Interviewer: The target is the UPF0102 protein E2O90_08410 from Alphaproteobacteria, possibly one domain of it: MTGRGTHGDRRRQARGRGRRAEALAALFLVCKGYRIVERSFRTRGGEIDIVALRGKTLAMVEVKYRARKADAAWSITPAQRRRIALCARGFIAAHPRFAGHYIRFDAVLMAPWRPPTHLRDAWRC

The starting binder is a nanobody, numbered sequentially rather than by an antibody scheme: QVQLVESVGGLVQPGDSLRLSCAASGPNFDDLSMAWFRQVPGKEREFVSHIHSDGFILYADSVEGRFTISRDSAKRTVYLQMNTLAPEDTAAYYCAAVRNGEDPVRDPKSYDSWGQGTLVTVSS

Folding the sequences together gives this model.
């Protein structure tokens, strides 16, 4: 086993929790009738955690995870919103079949003390 | 259902600041997501800001950087601090609430409790 040591283990555990949160968010969306088109879509300018489809709407979903209530208040910064918007344009260019779909920007809030929360139409670009 | 009471608004000059408050009555304040909307006569209500029960915050682009939403659970109150006010901010401001809904956040129809509104006038 490589990656021995306290720092490597913590980083591996943190990445594992992030992947689990995104996976749970995707499952939550499937249970709400969404089809997961893509996960962790990356471009030079950014990343979209989940691209989900329902009807004529493609939801570009940011998954936010908060481990403790005492952590700082959480939001999506203007810089993050711009990067997601740029990445969404790259997604549409790579998937022309969606050119006629409506693009919506959503957040899924994940926390261990509450069920997942889906904030539809959370921001516009 | 909760009852929402906004503070008295006001008449201010361009560049001034004003703080609105919205007191909520009823059970389980910590489960409420709350928002501010504003309306100019003859137009639809416009989304201003939202604070989710989990503390997640959203702003309309037109007010981001100038307005700040916050909440005080002990006082069961949500605030809207409005800085650098301009004549375009003149409107009736409404507080709204919903319990952990998944409806579109920026849509007034997503909220089931509303205050009566308070007028903010920024002189031109």
């Amino acid at each position: 086993m490589t990656g021995r040591g306290t720092h490597g283990d913590r980083r591996r555990q943190a990445r594992g929790r992030g992947r689990r949160a995104e996976a749970l968010a995707a499952l939550f969306l499937v249970c709400k009738g969404y089809r997961i088109v893509e996960r962790s879509f990356r471009t030079r300018g950014g990343e979209i955690d989940i691209v989900a489809l329902r009807g004529k709407t493609l939801a570009m979903v940011e998954v936010k995870y908060r481990a403790r209530k005492a952590d700082a208040a959480w939001s999506i910064t203007p810089a993050q919103r711009r990067r997601i918007a740029l990445c969404a344009r790259g997604f549409i260019a790579a998937h022309p079949r969606f050119a006629g779909h409506y693009i919506r920007f959503d957040a899924v809030l994940m926390a261990p003390w509450r069920p997942p929360t889906h904030l539809r139409d959370a921001w516009r670009c | 259902q909760v009852q929402l009471v906004e503070s008295v608004g006001g008449l201010v000059q361009p560049g001034d600041s004003l703080r609105l408050s919205c007191a909520a009555s009823g059970p389980n304040f910590d489960d409420l997501s709350m928002a501010w909307f504003r309306q100019v006569p003859g137009k639809e209500r416009e989304f201003v800001s939202h604070i989710h029960s989990d503390g997640f915050i959203l702003y309309a682009d037109s007010v981001e950087g100038r307005f700040t939403i916050s909440r005080d659970s002990a006082k069961r109150t949500v605030y809207l601090q409005m800085n650098t006010l301009a004549p375009e901010d003149t409107a009736a401001y409404y507080c709204a609430a919903v319990r952990n809904g998944e409806d579109p956040v920026r849509d007034p129809k997503s909220y089931d409790s509303w205050g009566q509104g308070t007028l903010v006038t920024v002189s031109s």

Where do they meet?

Designer: The binder's CDR2 lies against the target's loop around Trp74 and strand residues Leu109 and Leu119. CDR3 runs along target residues His118 to Arg124 and reaches Lys32 on a helix. All structures and binding changes here are computed, with nothing measured in a lab. Each variant is compared with the parent, the best design so far.

Interviewer: Does the binder bind better with His52 to Trp and Asp54 to Asn?

Designer: No, it is predicted to bind worse. In the parent, His52 rests on target Thr117 and Asp54 forms a salt bridge with target Arg114. The variant adds bulk and removes that charge, but it has no reliable placement, so the cause is unclear.

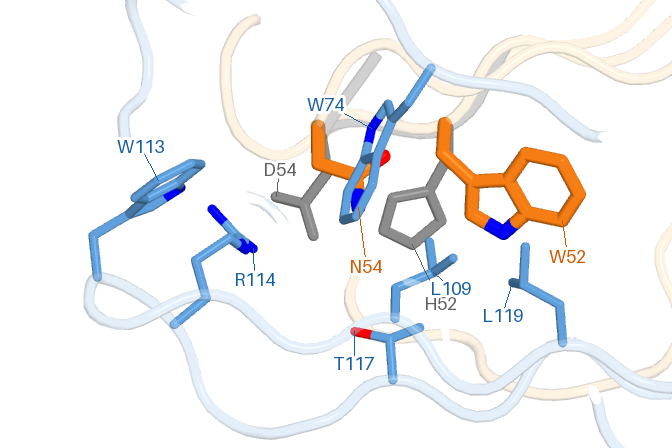
His52 to Trp and Asp54 to Asn, overlaid on the parent's pose near target Trp74, Arg114 and Thr117, with old side chains gray, new ones orange and target residues blue. Only one of the repeated predictions is pictured each time, with dashes for its possible hydrogen bonds; a bond that most other predictions lack is treated as absent in the text.

Interviewer: Do Gly55 to Asn and Phe56 to Ser leave binding intact?

Designer: No, they impair predicted binding, and the docking becomes uncertain. Phe56 fills a largely hydrophobic patch that includes target Trp74, Ile76, Leu109 and Leu119. Small, polar serine probably covers it poorly, though replacing the flexible Gly55 could also strain the loop.

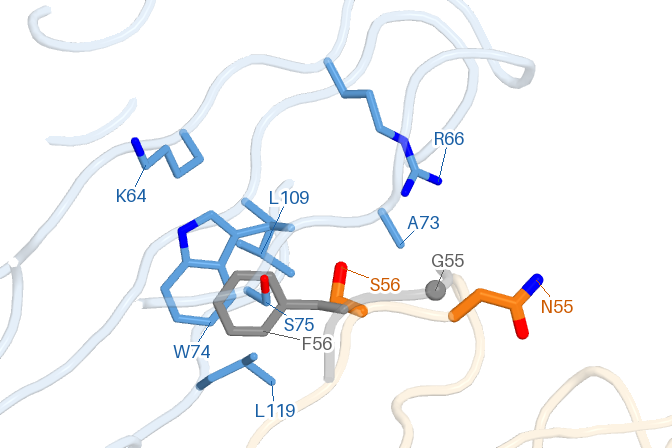
Gly55 to Asn and Phe56 to Ser beside target Trp74, Leu109 and Leu119.

Interviewer: Do Asp54 to Ser and Asp103 to Ile make a better or a worse binder?

Designer: A better one by prediction, and it becomes the parent. Ser54 gives up the salt bridge to target Arg114 but keeps hydrogen bonds involving the backbone with target Arg66 and Trp74, while binder Ser53 gains a hydrogen bond to Arg114. Ile103 trades a salt bridge with target Arg120 for a backbone-to-backbone hydrogen bond. That pairing may suit this stretch better than charge does.

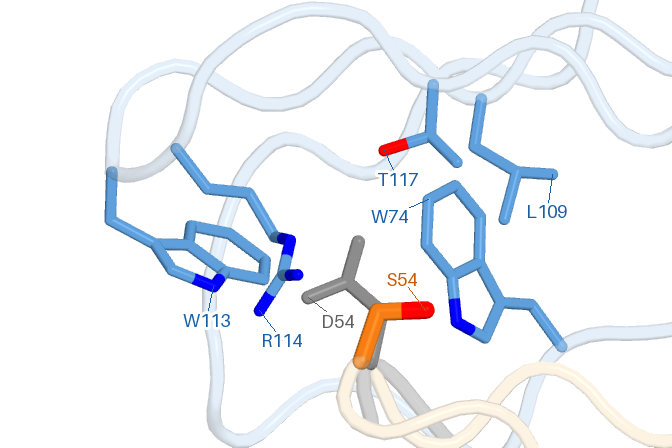
Asp54 to Ser near target Trp74 and Arg114.

Interviewer: Is binding stronger with Ile57 to Leu and Glu102 to Asp?

Designer: Yes, it is modelled as stronger, and both carry forward. Leu57 keeps the backbone bond to target Trp74 and adds contact with Ala73. The shorter Asp102 retains the salt bridge to target Lys32 and now hydrogen-bonds to the His118 backbone. Either closer fit could be responsible.

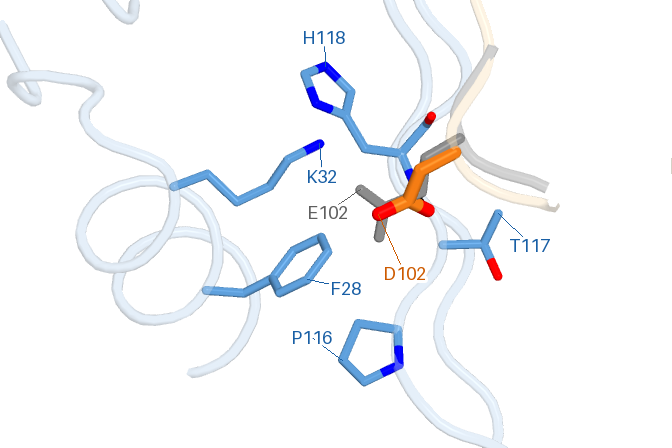
Glu102 to Asp near target Lys32 and His118.

Interviewer: Does binding survive Asp102 to Ser and Val105 to Thr?

Designer: No, predicted binding falls sharply and the binder sits differently. The link from 102 to target Lys32 disappears, as do Val105's packing on target Leu119 and backbone bond to Arg120. Threonine has valine's shape but carries a hydroxyl, which may suit a leucine neighbour poorly.

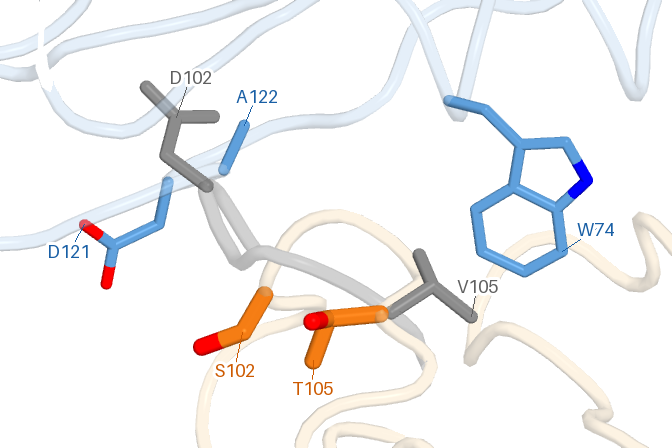
Asp102 to Ser and Val105 to Thr, with the parent overlaid on the new pose near target Trp74, Asp121 and Ala122.

Interviewer: Better or worse with His52 to Lys and Ile103 to Asn?

Designer: Far worse, in the prediction. Lys52 touches target Leu119 instead of Leu109 and Thr117, bringing a charge to a hydrophobic surface. Asn103 loses the backbone bond to target Arg120, and binder Val105 slips off Leu119. Both loops appear to loosen.

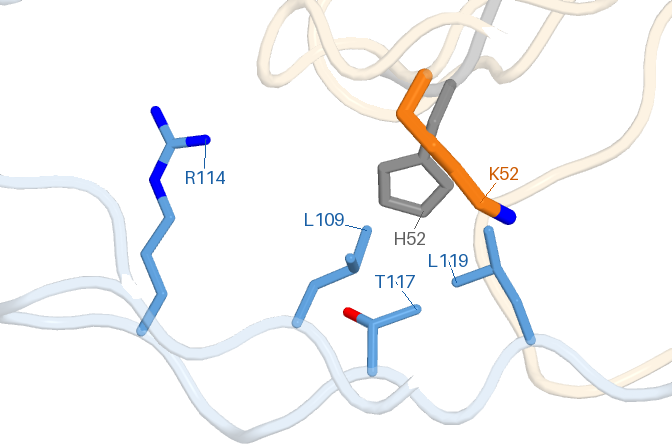
His52 to Lys among target Leu109, Thr117 and Leu119.

Interviewer: Does it bind better with Leu57 to Ile and Arg106 to Ala?

Designer: No, the computed result is much worse. Ile57 keeps its backbone bond but loses target Ala73. Arg106 lies against target Asp121 and Arg124, and alanine makes no lasting contact there. The lost packing may outweigh any relief from separating two arginines.

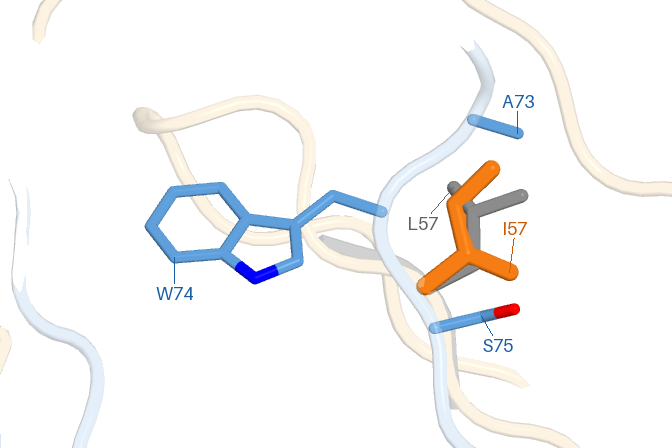
Leu57 to Ile beside target Ala73 and Trp74.

Interviewer: Is binding preserved with Leu58 to Tyr and Ile103 to Leu?

Designer: No, it is predicted to suffer badly. Tyr58 reaches beyond target Ala122 to Arg81 and Trp123, but Leu103 loses the backbone bond to target Arg120, and binder Phe56 leaves target Lys64. The larger ring may displace the binder, or 103 may need isoleucine's particular shape.

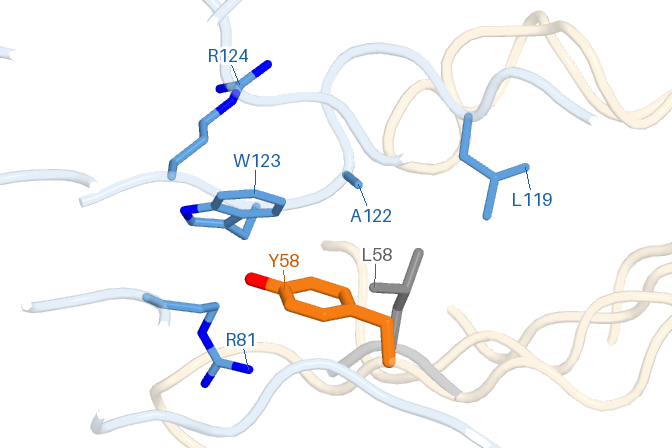
Leu58 to Tyr near target Arg81, Ala122 and Trp123.

Interviewer: Which way do Ser33 to Val and Ser54 to Asp move binding?

Designer: Neither way; the prediction stays comparable, and the parent stays. Position 33 in CDR1 makes no stable contact in either form. Asp54 restores the salt bridge to target Arg114 as binder Ser53 loses its bond there, while Gly55 gains a backbone bond to target Trp74. This hints that Ile103 mattered more than Ser54 in their joint gain.

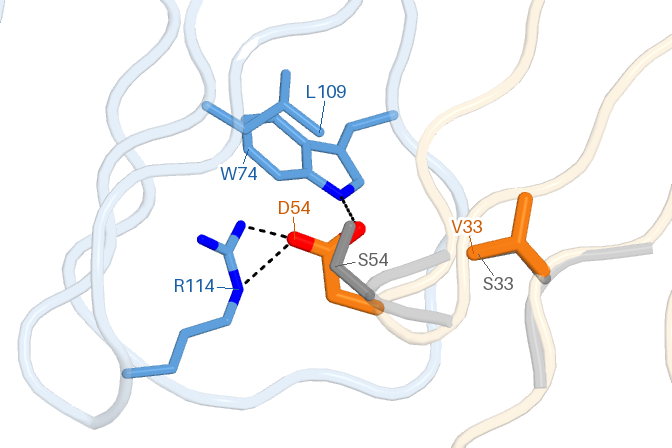
Ser33 to Val and Ser54 to Asp, with target Trp74 and Arg114.

Interviewer: Do Leu57 to Ala and Asp102 to Phe improve binding?

Designer: No, they are predicted to weaken it greatly, leaving no trustworthy pose. Alanine offers less surface to target Ala73, and phenylalanine cannot replace aspartate's polar bonds to target Lys32 and His118. Either loss is a plausible cause.

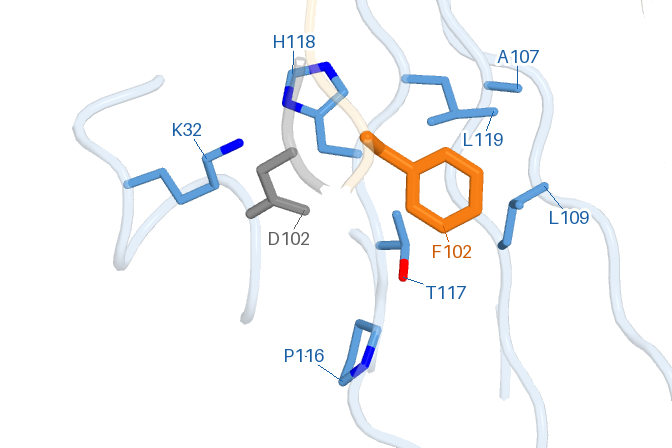
Asp102 to Phe, overlaid on the parent's pose near target Lys32 and His118.

Interviewer: Does binding hold with Phe56 to Ile and Arg106 to Phe?

Designer: No, it drops steeply in the model, and the complex is poorly defined. Isoleucine branches close to the backbone and may not fit the patch by target Trp74 as Phe56 does. Phe106 would put a nonpolar ring beside charged target Asp121 and Arg124.

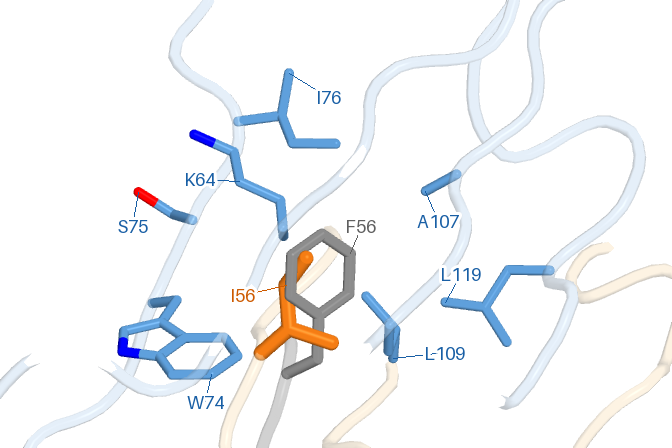
Phe56 to Ile near target Trp74, Ile76 and Leu109.

Interviewer: Is it a better or a worse binder with Ser54 to Gln and Leu58 to Met?

Designer: A far worse one, as computed. Gln54 keeps the bonds to target Arg66 and Trp74 but stops packing against Trp74 and Arg114. Met58 still touches target Ala122, and binder Asp61 loses a salt bridge to target Arg81. These modest changes don't readily explain so large a drop.

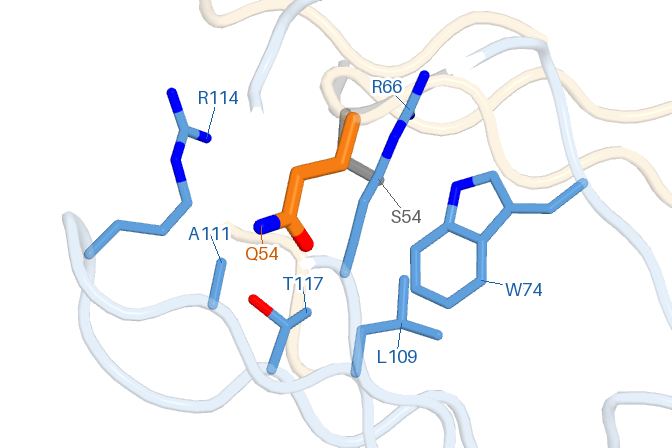
Ser54 to Gln near target Arg66, Trp74 and Arg114.

Interviewer: Does it bind better with Phe56 to Leu and Pro104 to Asn?

Designer: Yes, better by prediction, and this is the new parent. Leu56 covers less, keeping target Trp74, Ser75 and Leu109, while Asn104 rests on target Arg120 as proline does. Binder Gly55 gains a backbone bond to Trp74, and Arg106 gains a salt bridge and hydrogen bond to target Asp121, although contacts with target Arg114 and Arg81 are lost. A smaller side chain at 56, or a freer backbone at 104, may let the loops settle.

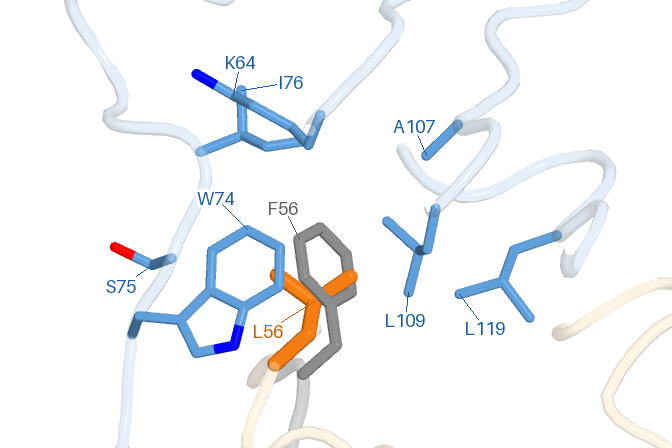
Phe56 to Leu beside target Trp74, Ser75 and Leu109.

Interviewer: Do Leu56 to Ile and Asp102 to Gln leave binding intact?

Designer: No, they severely impair predicted binding. Ile56 loses target Ser75, and binder Ser54 loses its bond to target Trp74. Gln102 replaces the salt bridge with a hydrogen bond to target Lys32 and adds bonds to the Pro116 and His118 backbone. Both variants with Ile56 fare badly, which casts suspicion on its shape without isolating it.

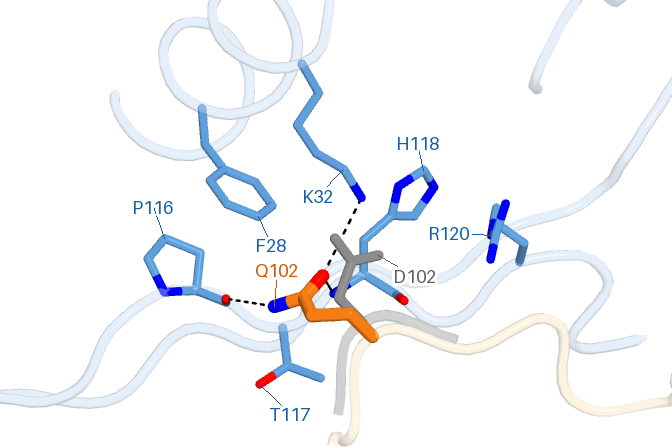
Asp102 to Gln near target Lys32, Pro116 and His118.

Interviewer: Better or worse with Ser53 to Val and Val105 to Tyr?

Designer: Much worse, the model predicts. Position 53 only grazes the target either way. Tyr105 loses valine's packing on target Leu119 and backbone bond to Arg120, and binder Arg106 loses its salt bridge to target Asp121. The ring is probably too large for CDR3 to lie close.

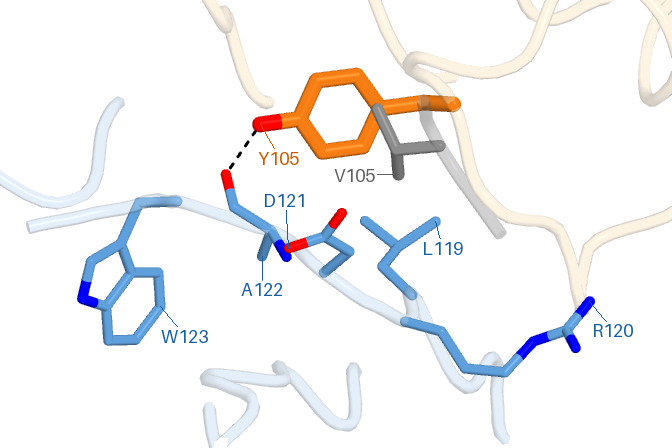
Val105 to Tyr near target Leu119, Arg120 and Asp121.

Interviewer: Is binding stronger with Leu56 to Phe and Ile103 to Asp?

Designer: No, it is expected to be far weaker. Phe56 regains its wider contacts and Asp103 its salt bridge to target Arg120. But the parent's Ile103 packs on target Leu119 and pairs with the backbone of both His118 and Arg120, and all of that goes, along with binder Asp102's salt bridge to target Lys32. Again, backbone pairing seems worth more than charge at 103.

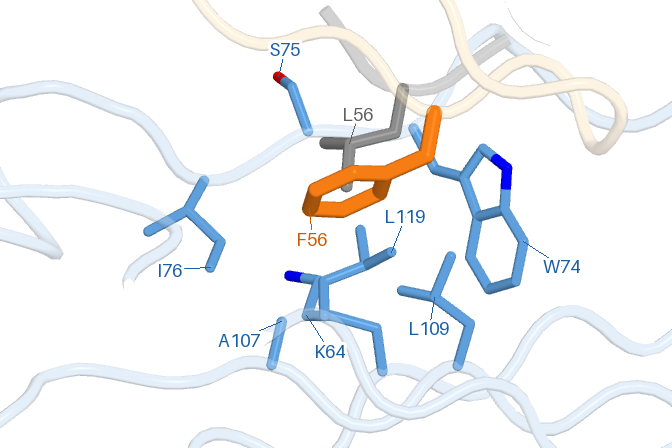
Leu56 to Phe among target Lys64, Trp74, Ile76 and Leu119.

Interviewer: Does binding survive Gly101 to Tyr and Asp102 to Ser?

Designer: Yes, the prediction is essentially unchanged, so the parent stays. Where glycine only brushes the target, Tyr101 rests on Pro115 and pairs with the His118 backbone. Ser102 holds target Lys32 through a hydrogen bond. The salt bridge is therefore dispensable here, perhaps because Tyr101 compensates, and the earlier drop with Ser102 may owe more to Thr105.

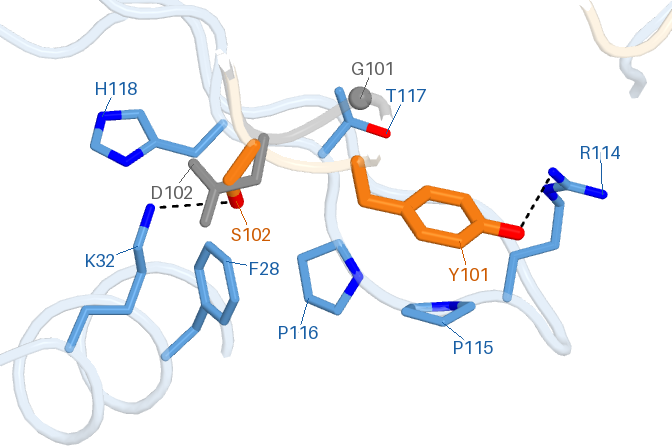
Gly101 to Tyr and Asp102 to Ser near target Lys32, Pro115 and His118.

Interviewer: Do Leu57 to Ile and Leu58 to Thr make a better or a worse binder?

Designer: A worse one, by prediction. Ile57 keeps leucine's contacts this time. Thr58 swaps packing on target Ala122 for a hydrogen bond to its backbone, and binder Arg106 loses contact with target Trp123. The polar bond may not repay the lost hydrophobic cover.

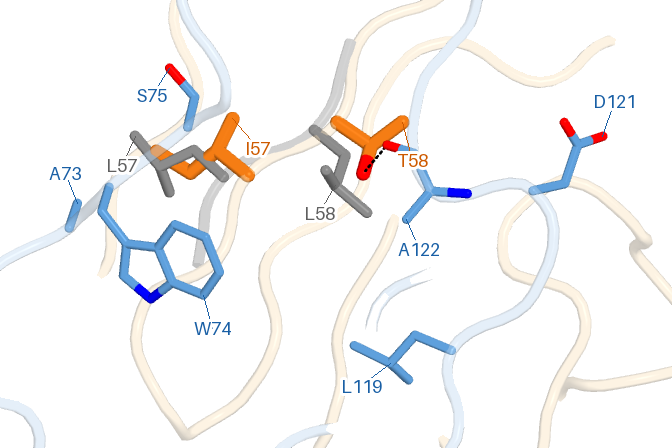
Leu57 to Ile and Leu58 to Thr near target Ala73, Trp74 and Ala122.

Interviewer: Which design is best overall?

Designer: The one carrying Ser54, Leu56, Leu57, Asp102, Ile103 and Asn104. It has a confidently modelled interface and is predicted to bind far better than the start: QVQLVESVGGLVQPGDSLRLSCAASGPNFDDLSMAWFRQVPGKEREFVSHIHSSGLLLYADSVEGRFTISRDSAKRTVYLQMNTLAPEDTAAYYCAAVRNGDINVRDPKSYDSWGQGTLVTVSS

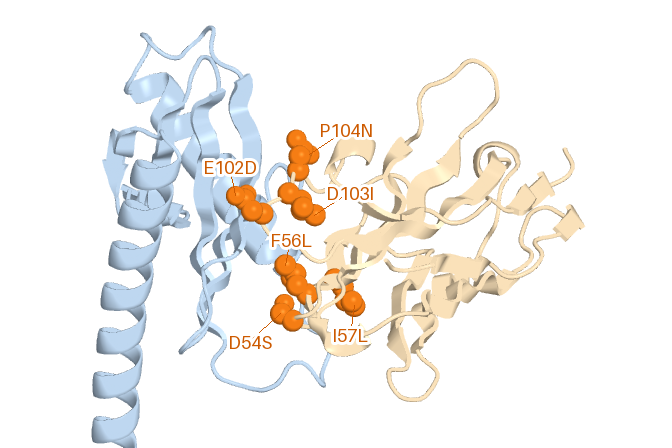
The final complex, with the target pale blue, the binder pale orange and side chains that differ from the start as orange spheres.

Interviewer: What does this target want from a binder?

Designer: The predictions favor backbone pairing at two places, supported by well-fitting hydrophobic side chains. In CDR2, Gly55 and Leu57 pair with target Trp74, leucines at 56, 57 and 58 cover target Leu109, Ala73 and Ala122, and His52 rests on the neighbouring strands. Position 54 takes serine or aspartate.

In CDR3, Ile103 and Val105 pair with target Arg120 and pack on Leu119, with Asn104 between them. A short polar side chain at 102 meets target Lys32, and Arg106 meets target Asp121.

Since the substitutions come in pairs, individual preferences remain inferences. Still, the predictions argue against serine or isoleucine at 56, replacing His52, Leu58 or Arg106, and polar or bulky residues at 105. They also argue against gaining a salt bridge at 103 at the cost of backbone pairing.